A Proline-Rich Loop and a Charged Strand: Helical Recognition of a Cupin Domain

The target is a cupin type-2 domain-containing protein from Bacteroidia, and the binder is an 80-residue helical miniprotein. Every structure and every binding effect described here is computed; nothing has been measured.

Target sequence: MYTTNHKKAELRPNPFNADVRVLFSDNKIDFLHLELEAGKMLAKVKIDVPAYFYTLEGNPEILVDNEKVIADIDDFQYCPAGSEHCINNPGNTKARILVIKSLD
Starting binder sequence: SELEEILEELKSEGRERIVKYVAQVVYQRLKREGPDAIAEEYGEELKGVDDYEEIERRLSSMSDEELDELAMRALREFMR

The site poses a mixed chemical problem. One part is a loop, L11 to N17 of the target, where P13, P15 and F16 offer nonpolar surface and R12, N14 and N17 are charged or polar. Beside it, strand residues V45 and I47 alternate with lysines K44 and K46, while E84, D26 and D30 supply negative charge. A binder must cover the nonpolar patches and also answer the charges and exposed backbone around them. In the starting model, binder helix 1 places I6 and L10 on P15 and E2 near V45, K46 and E84. Helix 2 lays Y21, Q24, V25 and Q28 along the loop around P13, and R17 hydrogen-bonds to the backbone of P15. Helix 5 adds L75, F78 and M79. This model is the first reference.

1. The first round combines the mutations E5R on helix 1 with Q24W and Q28D on helix 2. If the binder is given all three, it will likely bind the target far better, and they become the new reference. E5 has no lasting target contact, whereas R5 hydrogen-bonds to the backbone of K44. Q24 rests on P13 alone; W24 spreads over L11, R12, P13 and N14. D28 keeps its place on P13 but gives up a hydrogen bond to the backbone of L11 and sits near the like-charged E10 of the target. The broad aromatic surface of tryptophan probably helps, though the round cannot divide the credit.

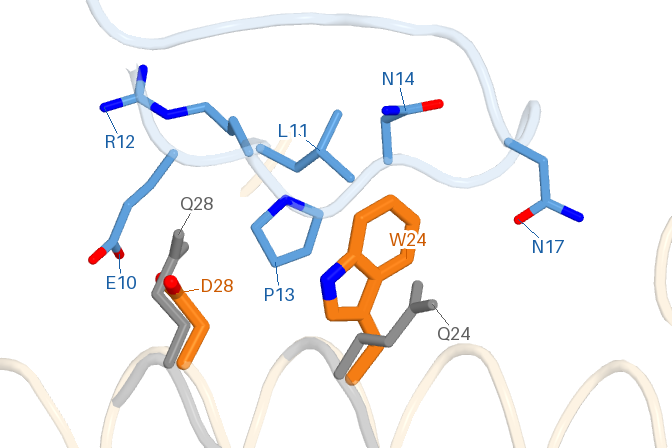
Q24W and Q28D on the binder, old side chains in gray and new ones in orange, with target residues E10, L11, R12, P13, N14 and N17 in blue. Dashes in these pictures mark polar contacts in a single prediction; the description keeps to bonds found in a majority of the models.

2. The next round makes one mutation, W24F, in the middle of helix 2. It is predicted to be unfavorable for binding, so the reference keeps W24. The tryptophan covers L11, R12, P13 and N14 of the target; phenylalanine reaches only L11 and P13. Both are aromatic, so the likely difference is size: the smaller ring leaves more of the loop uncovered.

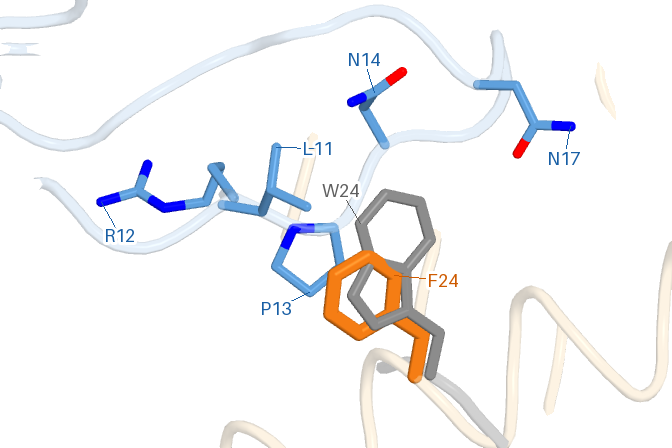
W24F on the binder, beside target residues L11, R12, P13, N14 and N17.

3. This round tests K31M, further along helix 2 at the edge of the interface. The mutation is expected to disfavor binding to the target, and K31 stays. The lysine touches target residue E10 only lightly, and methionine makes no lasting contact at all. A plausible reason is the loss of a positive charge near an acidic residue.

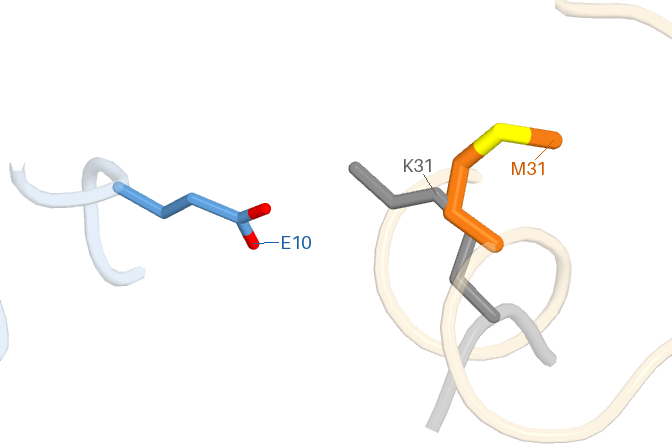
K31M on the binder, near target residue E10.

4. Three mutations come together here: R5I and L10I on helix 1, and R80S at the C-terminal end. If the binder is given this set, it will likely bind the target far worse, and none is carried forward. I5 loses the hydrogen bond that R5 makes to the backbone of K44. I10 still rests on P15, as L10 does. R80 grazes K101 and L103, while S80 only grazes D48. Contacts from E2 to K46 and from V25 to P13 also vanish. Isoleucine's inability to hydrogen-bond through its side chain may contribute, but the three effects cannot be separated.

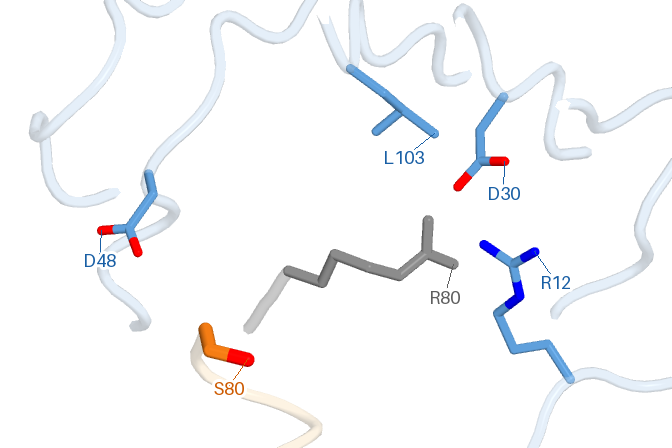
R80S at the end of the binder, with target residues R12, D30, D48 and L103.

5. A single mutation, E2S, changes the start of helix 1. It is predicted to be favorable for binding, and S2 enters the reference. E2 lies against K46 but also close to E84, a target residue of the same charge. S2 makes only light contact with K44, V45, K46 and E84. Since contact is not gained, relief of the repulsion between two acids is the likelier explanation.

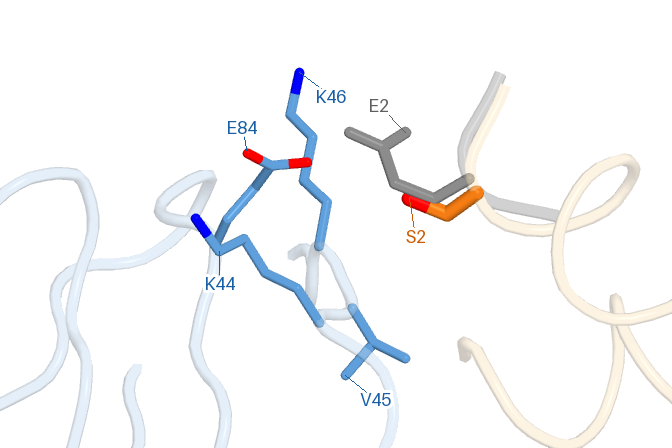
E2S on the binder, with target residues K44, V45, K46 and E84.

6. This round joins I6L and S12P on helix 1 with W24D on helix 2. Together they are expected to disfavor binding strongly, and the reference is unchanged. L6 keeps the contacts of I6 with P15 and F16 and adds V45. Position 12 touches nothing on the target before or after. D24 holds only P13, where W24 covers four residues. E9 gains F16 and A43, and Y21 gains P13, but M79 loses V45 and K46. The small, charged aspartate is probably a poor substitute for tryptophan's nonpolar surface, although the other two mutations may share the blame.

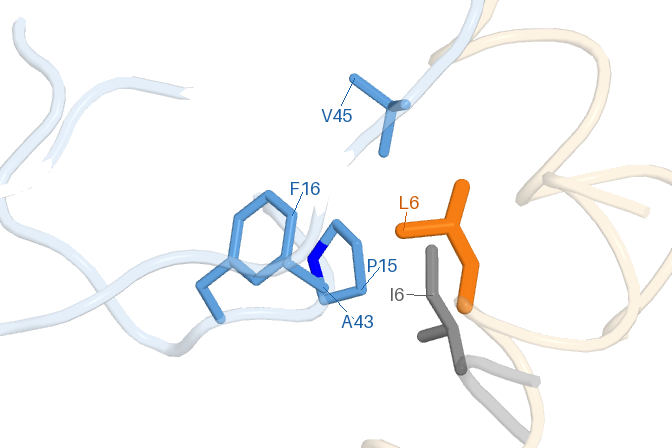
I6L on the binder, with target residues P15, F16, A43 and V45.

7. Here I6W on helix 1 is paired with Y21D on helix 2. If the binder is given both, it will likely bind the target far worse, so I6 and Y21 remain. In the reference, I6 lies on P15 and F16, and Y21 on N14 and P15. The model of the double mutant is too uncertain for its contacts to be read. One mutation adds bulk and the other replaces an aromatic ring with a charge; either could be at fault.

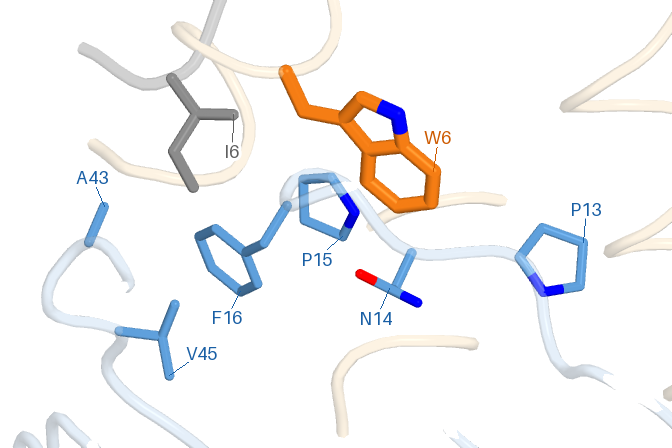
I6W on the binder, with target residues P13, N14, P15, F16, A43 and V45.

8. Two helix 2 mutations, I18V and V25A, are made together. The pair is predicted to be favorable for binding, and both join the reference. Position 18 has no lasting target contact in either form. V25 rests on P13, which A25 only grazes. The gains appear elsewhere: I6 reaches V45, and R80 forms a hydrogen bond with S25 and a salt bridge with D30, while M79 loses K46. The new pairing of opposite charges may help, but the contacts do not show how two smaller side chains on helix 2 bring it about.

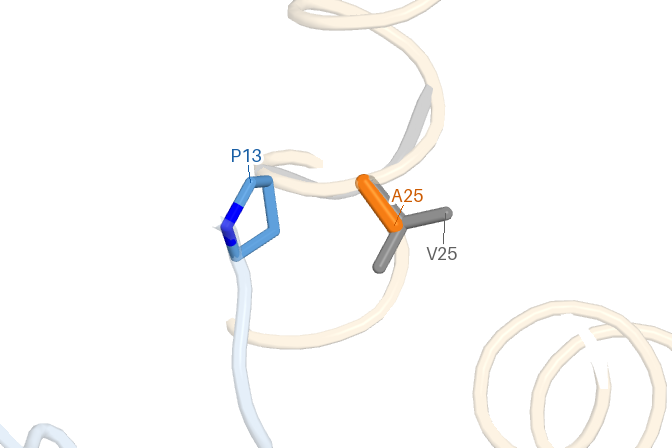
V25A on the binder, beside target residue P13.

9. The same position is now enlarged by A25Y. This mutation is expected to disfavor binding to the target, and A25 is kept. Alanine and tyrosine both touch P13 only lightly, so the contacts do not explain the result. Tyrosine's much greater bulk, which buys no firmer contact here, is a possible cause.

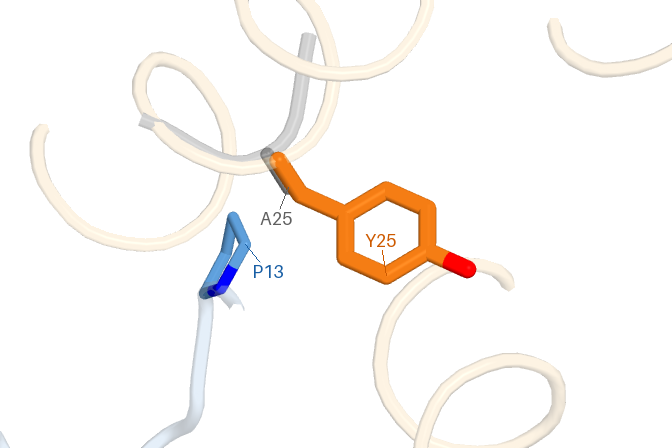
A25Y on the binder, beside target residue P13.

10. This round moves to helix 4 with S60E. If the binder is given this mutation, it will likely bind the target no differently, and the reference keeps S60. Neither serine nor glutamate has a lasting target contact. A position this far from the target has little direct means of changing the interface, which fits the result.

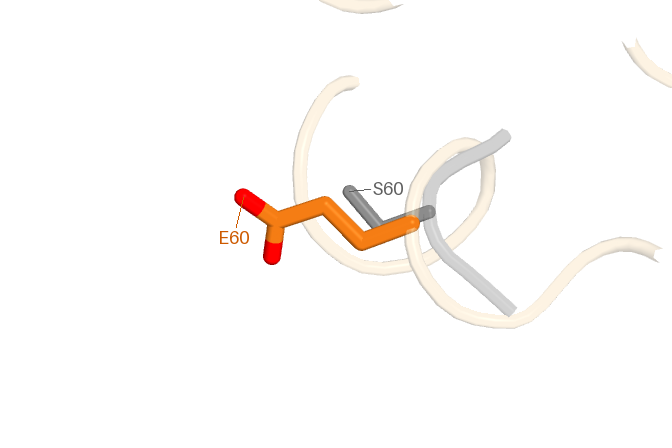
S60E on the binder, with no target residue close enough to be drawn.

11. Three mutations are combined: R5Q and L10F on helix 1, and R17M on helix 2. The set is predicted to be strongly unfavorable for binding, and the reference stands. There, R5 forms a salt bridge with E84, L10 rests on P15, and R17 hydrogen-bonds to the backbone of P15. The mutant's placement on the target is unreliable, so its new contacts cannot be described. Two positive charges are lost, which may matter, but this round cannot weigh them against the added ring.

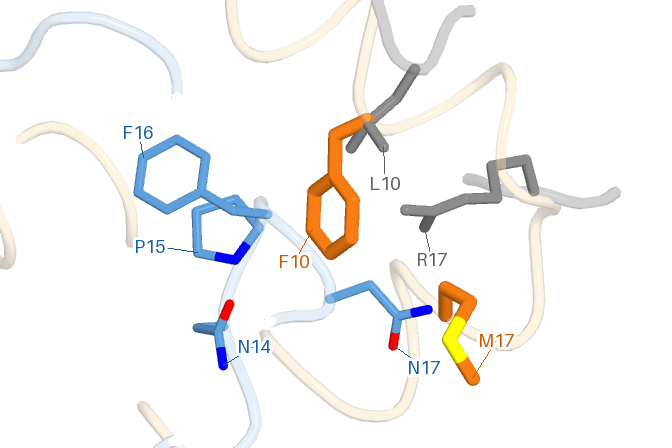
L10F and R17M on the binder, with target residues N14, P15, F16 and N17.

12. R17I is now made alone on helix 2. It is expected to disfavor binding strongly, and R17 is retained. The arginine's hydrogen bond to the backbone of P15 is replaced by isoleucine lying on N17, and the whole binder shifts. E13 and Y21 gain contacts with N17 and P13, respectively, but S2 loses V45 and K46, and R5 loses its salt bridge with E84. A nonpolar side chain cannot replace the hydrogen bond, which probably helps to hold the reference pose.

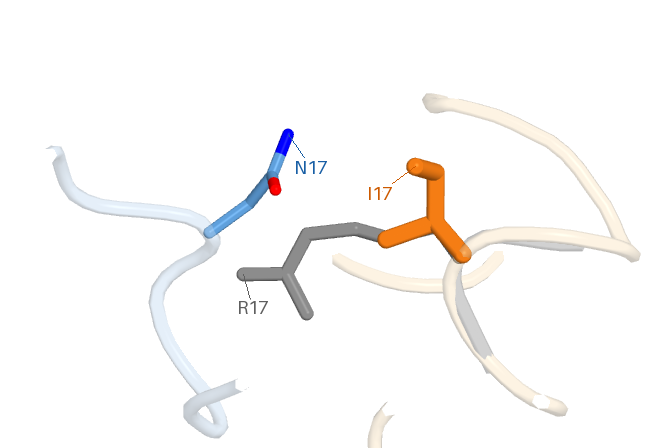
R17I, with the old binder laid onto the new pose, near target residue N17.

13. L10M on helix 1 is combined with R17L on helix 2. If the binder is given both, it will likely bind the target far worse, and neither is adopted. M10 still rests on P15, like L10. L17, however, lies on N17 instead of hydrogen-bonding to the backbone of P15. The pose shifts again: E13 gains a hydrogen bond with N17, while the S2 contacts and the R5–E84 salt bridge disappear. Loss of arginine's polar contact is the likelier cause, given the similar shift with R17I alone, but a part played by L10M is not excluded.

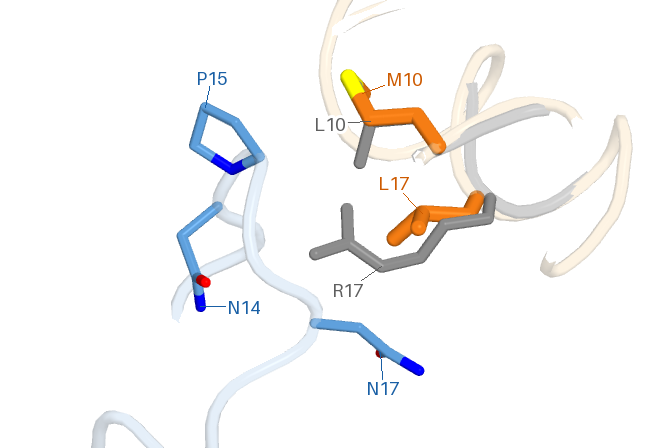
R17L and L10M, with the old binder laid onto the new pose, near target residues N14, P15 and N17.

14. This pair changes two nonpolar positions: I6F on helix 1 and F78D on helix 5. Together they are predicted to be strongly unfavorable for binding, and the reference is unchanged. I6 touches P15, F16, A43 and V45, while F78 covers N14, P15 and F16. No dependable arrangement emerges for the mutant, so neither replacement's contacts can be judged. Putting a charged aspartate where an aromatic ring meets the loop is a likely source of harm, though I6F may add to it.

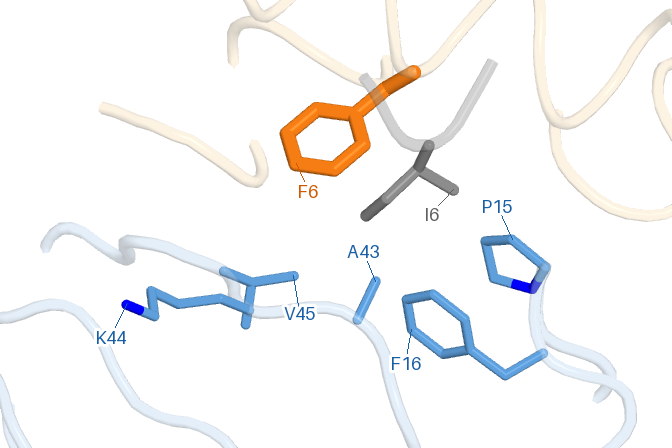
I6F on the binder, with target residues P15, F16, A43, K44 and V45.

15. S2R on helix 1 accompanies R17I on helix 2. The pair is expected to disfavor binding strongly, and S2 and R17 both stay. S2 rests on V45 and hydrogen-bonds to the backbone of K46; R2 merely grazes A43 and K44. I17 again moves onto N17 and the pose shifts, with L10 and E13 gaining contacts there. R5 loses E84, I6 loses V45, and W24 loses L11. R17I alone already gives a large predicted loss, so the effect of S2R, which brings positive charge near a lysine, remains unresolved.

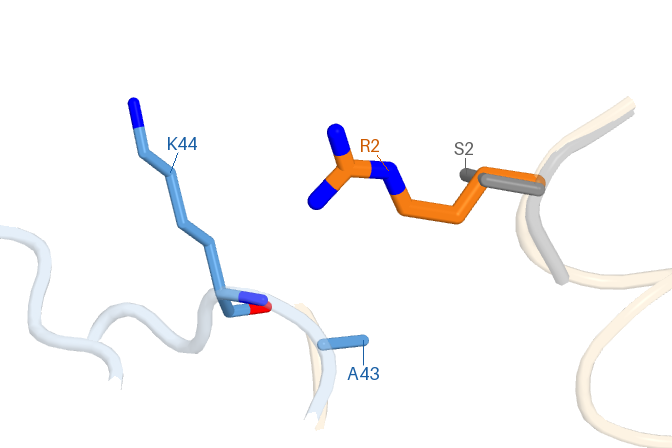
S2R, with the old binder laid onto the new pose, near target residues A43 and K44.

16. L10F is now tested by itself on helix 1. If the binder is given this mutation, it will likely bind the target far worse, and L10 is kept. Phenylalanine still lies on P15, so the direct contact survives. Around it, F78 gains R12, but R5 loses its salt bridge with E84 and M79 loses I47. The larger, rigid ring may disturb how the neighboring side chains settle.

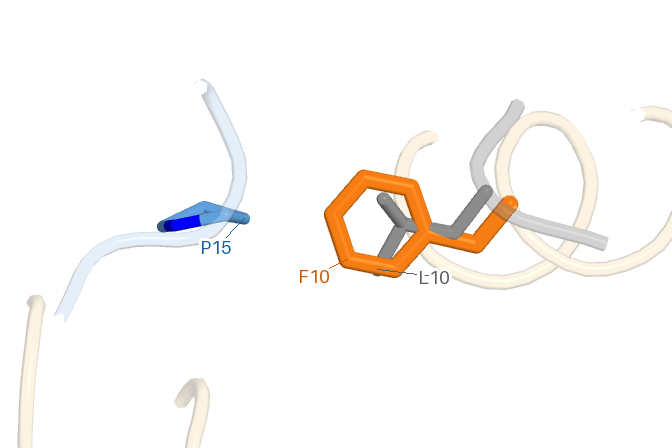
L10F on the binder, beside target residue P15.

17. R5K on helix 1 is paired with R80E at the C-terminal end. The pair is predicted to be strongly unfavorable for binding, and both arginines remain. K5 has no lasting contact, although it keeps the positive charge that R5 pairs with E84. R80 lies near the like-charged R12, yet it hydrogen-bonds with S25, forms a salt bridge with D30, and makes a backbone hydrogen bond to K101. E80 only grazes K101 and L103. Reversing the charge beside acidic D30 is a likely cost, but its share cannot be isolated.

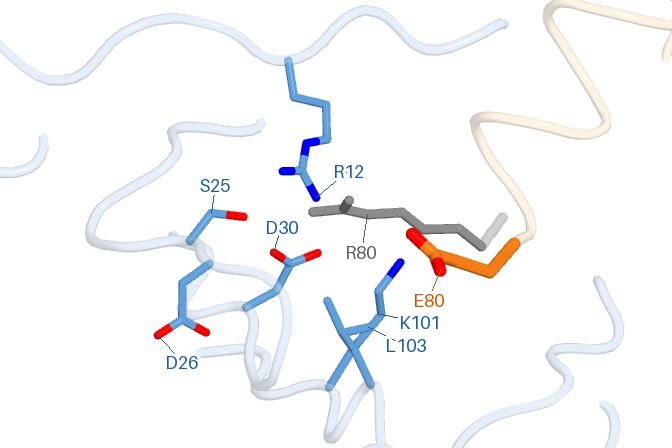
R80E on the binder, with target residues R12, S25, D26, D30, K101 and L103.

The best design overall is the reference set in round 8. It carries E2S, E5R, I18V, Q24W, V25A and Q28D, and is predicted to bind far better than the starting design.

Final binder sequence: SSLERILEELKSEGRERVVKYVAWAVYDRLKREGPDAIAEEYGEELKGVDDYEEIERRLSSMSDEELDELAMRALREFMR

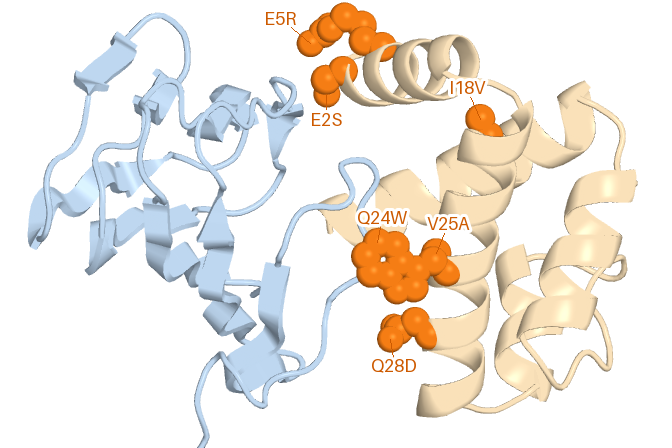
The whole final complex, with the target in pale blue, the binder in pale orange, and the side chains that differ from the start as orange spheres.

What the predictions favor at this site is a nonpolar core framed by well-placed polar contacts. On the binder, position 24 wants a large aromatic: tryptophan covers the L11–N14 loop more fully than phenylalanine, and aspartate appears only in a losing combination. Position 17 wants arginine, whose hydrogen bond to the backbone of P15 is lost with isoleucine. At position 10, leucine suits P15, while phenylalanine is costly even though it keeps that contact.

Position 2 favors small, uncharged serine over glutamate, which sits near E84. Position 25 favors alanine over tyrosine; its advantage over valine is less certain, because I18V came with it. K31 is worth keeping near E10.

Other lessons rest on combined mutations and remain tentative. Arginine at positions 5 and 80 can pair with E84 and D30, and every set that replaces either one is predicted to lose. I6, Y21 and F78 supply nonpolar contact around P15, and sets that alter them also fail. The separate value of D28 is unknown. The main things to avoid are acids facing E84 or D30, nonpolar replacements for R17, and added bulk that brings no new contact, as with phenylalanine at position 10 or tyrosine at position 25.